Nanobody recognition of an EcoEI R protein C-terminal domain-containing protein

The target was a bacterial EcoEI R protein C-terminal domain-containing protein.

Target sequence: MPVRSNPARARARLEELLKGIAALRGSGPNPFDYDLWENRAREVLEAMYGPDSPEFARYAEAVLKRGRLPGVRGLEENMTLNIHGPWGILARLDRAETVLRQLLAELPSA

Starting nanobody, numbered sequentially rather than by an antibody scheme: QVQLQESGGGSVQAGGSLKLSCAASGRTDGIIDMGWFRQAPGQDREFVATIDWGGNADYADSVKGRFTISRDNAKNTGYLQMNSLKPEDTAVYYCAAFKARPDNPYGFDQYWGQGTQVTVSS

Structures and outcomes alike were computed rather than measured, with each effect drawn from a comparison of predicted interfaces.

1. In the computational screen, the binder edits G35P, Y106L and F108Y were together predicted to weaken binding. In the starting design, binder G35 had grazed target F32, while in CDR3, Y106 had rested on target L64 and F108 on target D35 and L81. The variant could not be placed reliably. Proline may have strained the backbone, or the altered rings may have spoiled packing. The starting design remained the current lead.

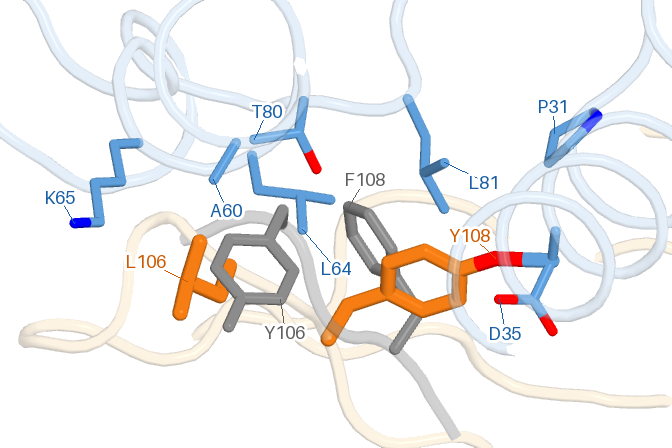
Y106L and F108Y near target D35, L64 and L81, with old side chains gray, new ones orange and target residues blue. In every panel, a dashed line is a polar contact in that particular model; the text follows the consensus of the predictions, so the two can differ.

2. I31R with D58V was a predicted loser for binding the target. Binder I31 in CDR1 had made no lasting contact, and D58 in CDR2 had only brushed target I83. The edits made the binder more positive and left it without a dependable pose, a result that such sparse contacts did not explain.

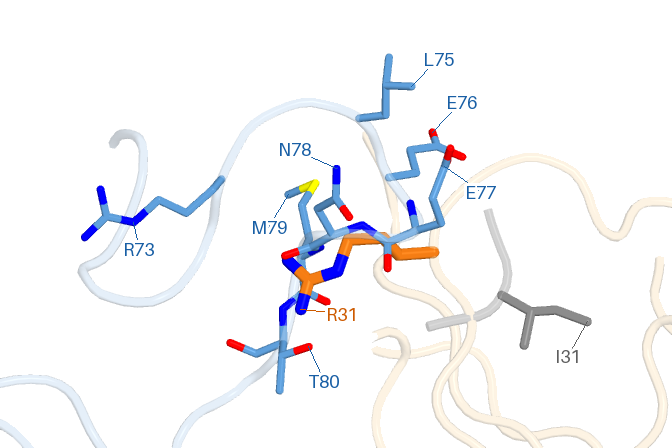
I31R overlaid on the earlier design's pose, near target E76, E77 and M79.

3. The D29K and Y106W variant was compared with the current lead, and its modelled binding was judged worse. Binder D29 had lacked a steady partner, whereas Y106 had lain against target L64. No credible arrangement emerged, so a poor fit of the larger indole could not be distinguished from an effect of reversing the charge in CDR1.

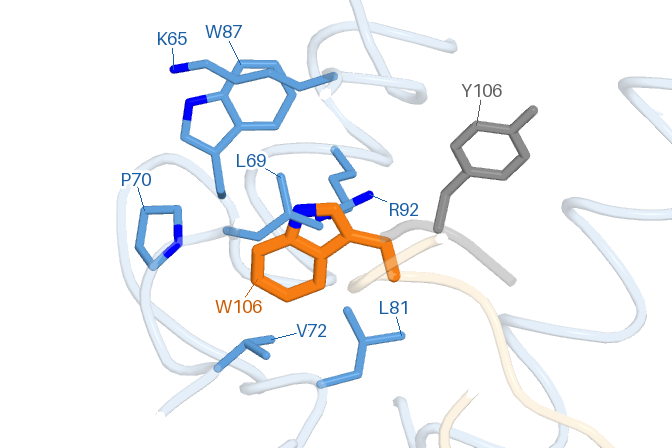
Y106W overlaid on the earlier design's pose, near target K65, L69 and W87.

4. According to the structural model, W53E with A100R decreased binding. Binder W53 had packed against target E77, and binder A100 against target M79. The new contacts were uncertain, but glutamate might have been repelled by target E77, and a long, charged arginine might have suited the methionine less well than alanine did.

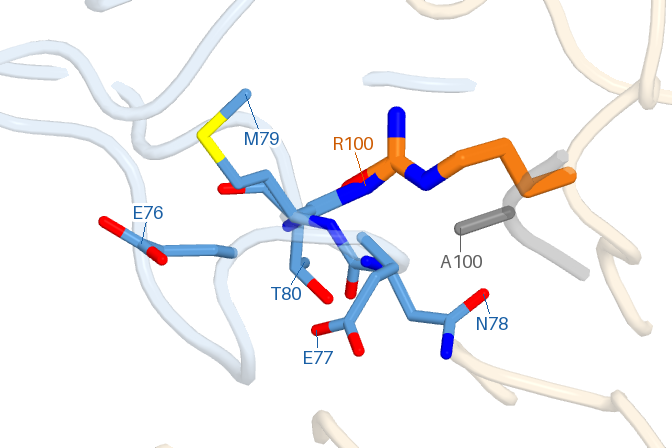
A100R near target E76, N78 and M79.

5. Binding was evaluated for G35F with Y106R, which hurt it in the prediction. The variant found no convincing position on the target. A phenyl ring at binder position 35 could have crowded target F32, which even glycine had grazed, while arginine replaced the aromatic surface that had met target L64.

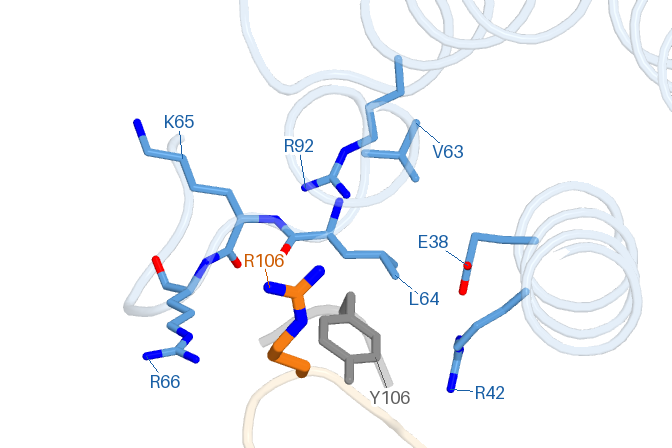
Y106R overlaid on the earlier design's pose, near target R42, L64 and R66.

6. The screen predicted weaker binding for I31N with P102T. Neither original binder residue had touched the target consistently, and the variant had no reliable placement. The contacts offered no explanation, although a change in loop shape was possible.

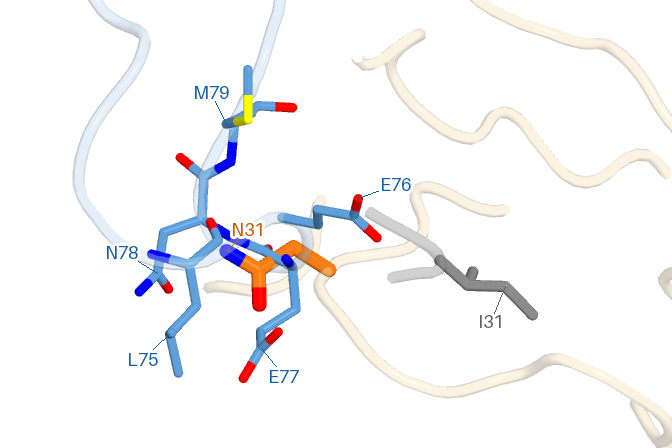
I31N overlaid on the earlier design's pose, near target L75, E76 and E77.

7. P102R with F108S came out a loser for predicted binding. Binder P102 had held no steady contact, but F108 had covered target D35 and L81. With the new pose unresolved, the loss of a large nonpolar ring to a small hydroxyl group was the more plausible cause, though neither edit was tested alone.

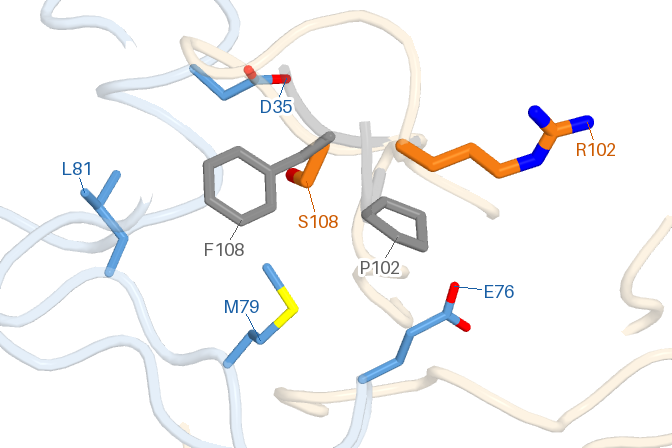
F108S and P102R overlaid on the earlier design's pose, near target D35, E76 and L81.

8. Set against the current lead, the G30S and F98W variant was judged worse in computed binding. Binder G30 had skimmed target E76, and binder F98 had nestled against target P31, F32 and D35. The variant gave no trustworthy complex. Tryptophan may have been too bulky for that site, although serine could also have restricted CDR1.

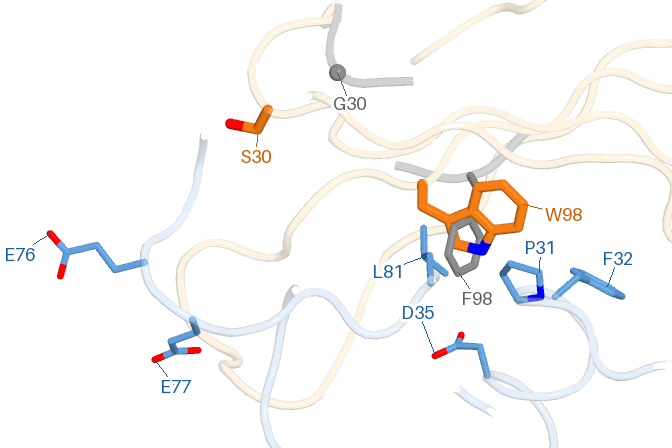
F98W and G30S near target P31, F32, D35 and E76.

9. In the structural model, I32L with F108H reduced binding. Binder I32 had leaned on target M79, and binder F108 on target D35 and L81, but their replacements could not be located with confidence. Leucine preserved nonpolar character with different branching, whereas histidine offered a smaller, more polar ring that may have matched target L81 poorly.

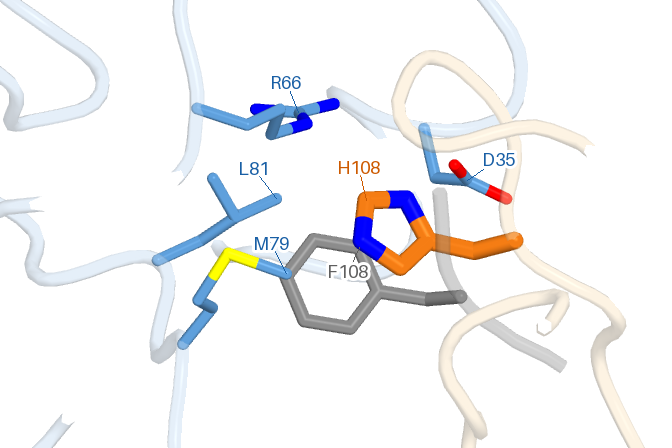
F108H near target D35, M79 and L81.

10. Evaluated together, G30I, A97D and A100P hurt predicted binding. Binder G30 and A97 had lightly touched target E76 and F32, respectively, and binder A100 had packed against target M79. No firm pose remained. Aspartate may have placed a charge in nonpolar surroundings, while losing glycine and adding proline could each have constrained a loop.

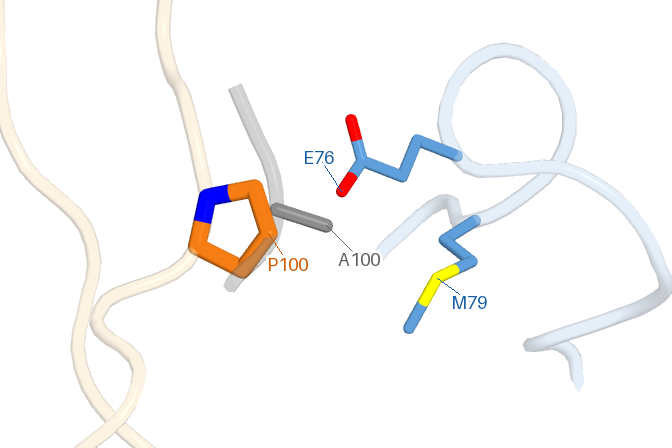
A100P overlaid on the earlier design's pose, near target E76 and M79.

11. In the screen, D33E with Y106H was predicted to weaken binding. Binder D33 had sat against target P31 and F32, and binder Y106 against target L64. The variant's orientation was uncertain. Glutamate kept a negative charge beside a nonpolar patch while adding length, and histidine offered the leucine less hydrophobic surface, so either could have contributed.

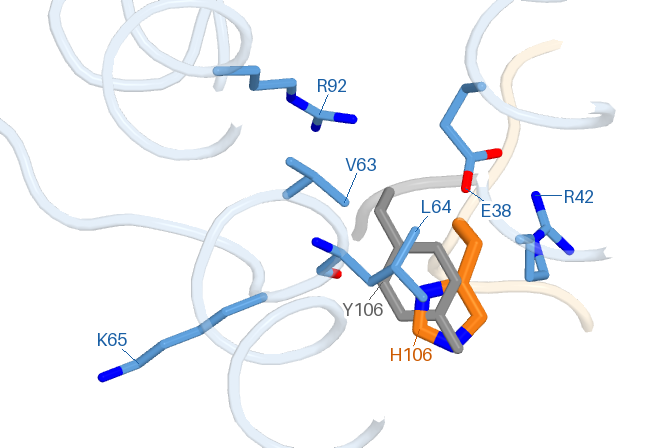
Y106H near target R42, V63 and L64.

12. W53T with A97Q ranked as a loser for modelled binding. Threonine removed the broad ring that had met target E77, and glutamine enlarged a side chain that had just reached target F32. Lost packing or crowding could have been responsible, but no dependable pose showed which.

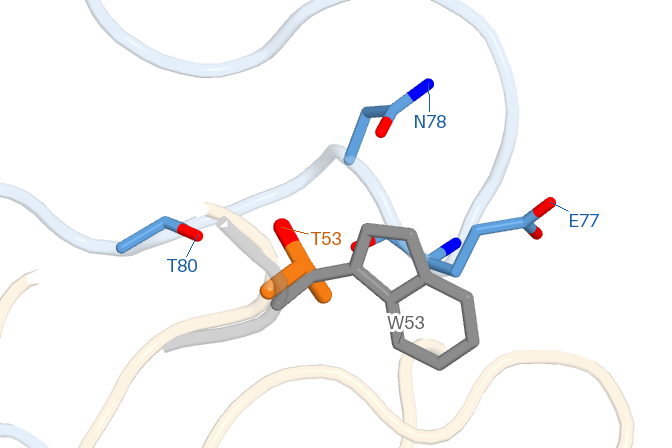
W53T overlaid on the earlier design's pose, near target E77, N78 and T80.

13. The I32N and P105T variant was weighed against the current lead, still the starting design, and its predicted binding was worse. Binder I32 had packed against target M79, and binder P105 had brushed target R66 and L69. The new contacts could not be assigned. Polar asparagine was plausibly a poorer partner for methionine, and removing proline may have loosened CDR3.

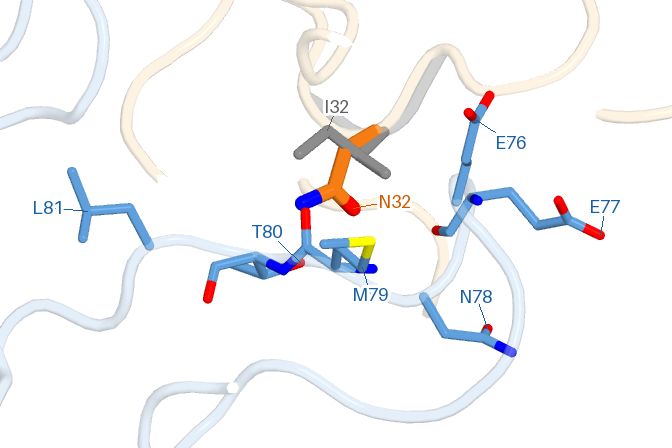
I32N overlaid on the earlier design's pose, near target M79, T80 and L81.

14. According to the structural model, F98L with P102R increased binding. Binder L98 kept the packing against target P31, F32 and D35, and R102 grazed target P70 and G71 where proline had lacked a steady partner. The pose shifted, and binder A100 lost its contact with target M79. A smaller nonpolar residue at position 98 may have let the surfaces settle together, consistent with the poorer variant carrying F98W. P102R had also appeared in a losing pair, however, and neither edit was isolated. Both were carried forward in the new lead.

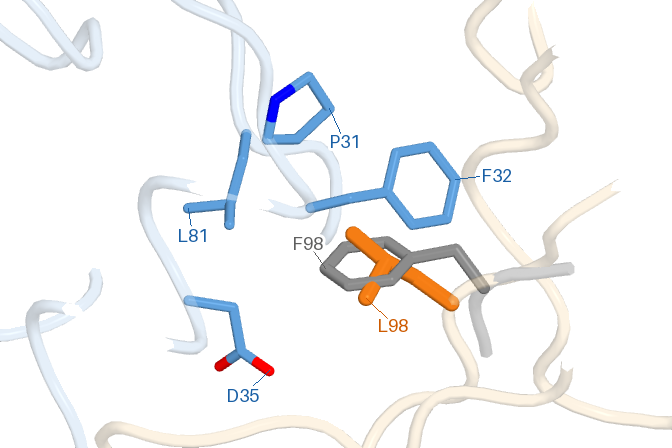
F98L near target P31, F32, D35 and L81.

15. Binding was evaluated for D33Q with G54E, which helped it in the prediction. In the current lead, binder D33 had packed only against target P31, whereas Q33 also reached target F32 and L81. Binder E54 lightly touched target L69 and P70, where glycine had made no lasting contact, and binder D52 gained a hydrogen bond to target N82. Because the similarly sized glutamate had appeared in a losing variant, a neutral amide may have suited position 33 better, though both comparisons included another edit. This variant became the current lead.

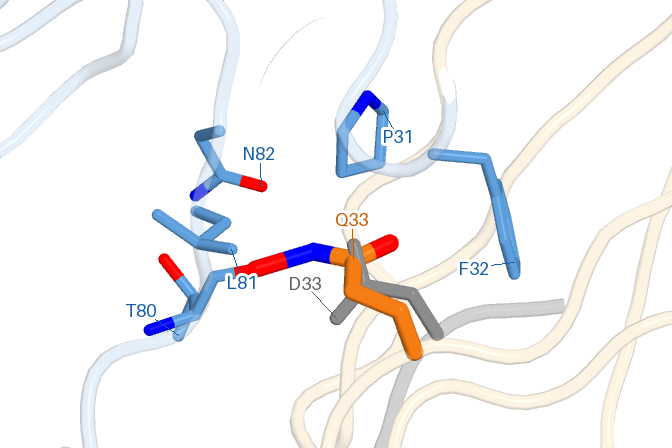
D33Q near target P31, F32, T80 and L81.

16. In the computational screen, G30R, D52S and P105Y were predicted to strengthen binding. Binder R30 formed a salt bridge with target E76, where glycine had held no steady contact. Binder S52 preserved the hydrogen bond to target N82 without aspartate's charge, and Y105 lay against target R66, whereas proline had rested on target L64. Packing was lost between binder W53 and target V72, and between binder Y106 and target A60. The new charge pair and the ring against arginine may have outweighed those losses. All three edits were kept.

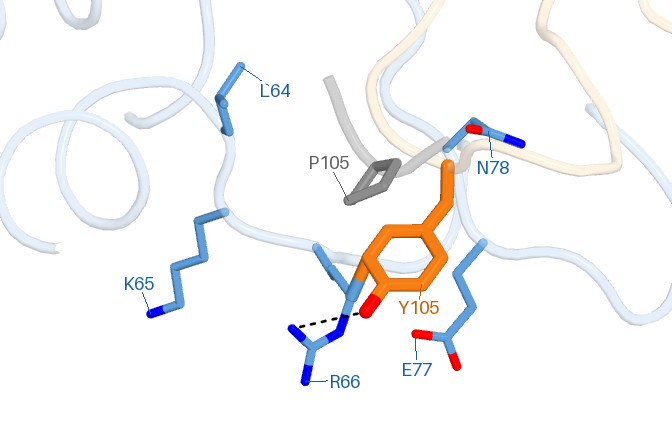
P105Y near target L64, K65 and R66.

17. N104R with Q110R was about neutral for predicted binding. Binder position 104 exchanged a glancing contact with target R42 for one with target D52. Binder Q110 had packed against target F32 and hydrogen-bonded to its backbone and to target D35, while R110 instead formed a salt bridge with that aspartate and rested on target L36. Binder Y105 moved from target R66 to target F56 and L64, and binder R101 came close to the like-charged target R42. Gains and losses appeared to cancel, and neither edit was kept.

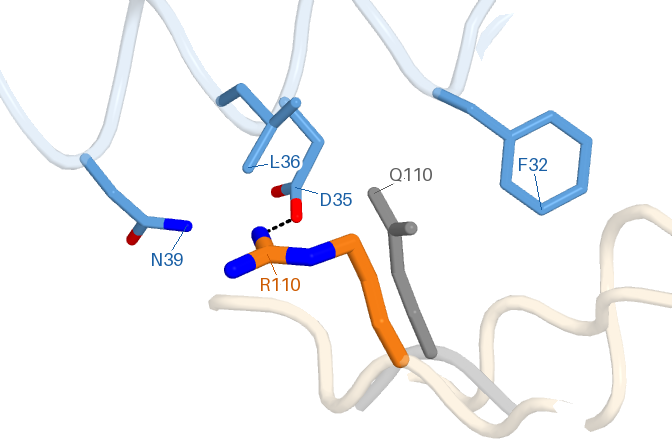
Q110R near target F32, D35, L36 and N39.

The best design was variant 16, which carried G30R, D33Q, D52S, G54E, F98L, P102R and P105Y. Its predicted binding was far better than that of the starting design, and its interface was modelled with moderate confidence.

Final sequence: QVQLQESGGGSVQAGGSLKLSCAASGRTDRIIQMGWFRQAPGQDREFVATISWEGNADYADSVKGRFTISRDNAKNTGYLQMNSLKPEDTAVYYCAALKARRDNYYGFDQYWGQGTQVTVSS

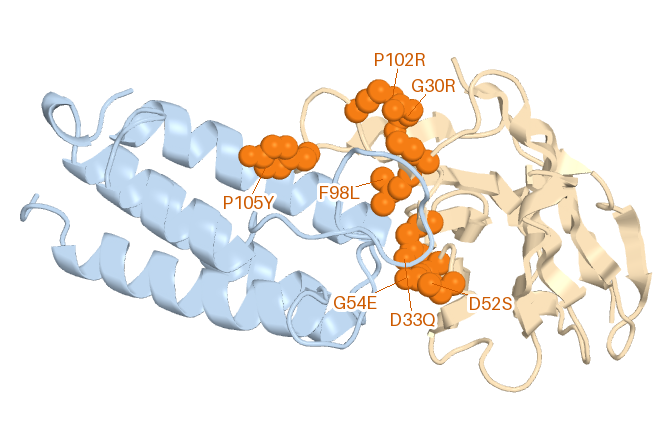
The whole final complex, with the target pale blue, the binder pale orange and side chains that differ from the start as orange spheres.

The predictions favored a largely nonpolar cradle for target P31 and F32, built from binder F37, T50, A96 and a medium-sized L98, with F47 against target N30. They also favored neutral hydrogen-bonding groups around it. In the final model, binder Q33 bonded to the backbone of target T80 and L81, S52 to target N82, and Q110 to target D35 and the backbone of F32. Arginine at position 110 brought no clear gain in the pair tested.

Farther out, the preferred design met target E76 with salt bridges from binder R30 and R102. It kept hydrophobic binder I32 and F108 against target L81, and placed aromatic Y105 against target R66 and Y106 against target R42 and L64.

The predictions disfavored variants that replaced binder I31, I32, W53, A100, Y106 or F108, enlarged G35 or A97, or introduced tryptophan at position 98 or glutamate at position 33. Because every edit came with at least one other, these cautions applied to combinations and did not establish the cost of any single change.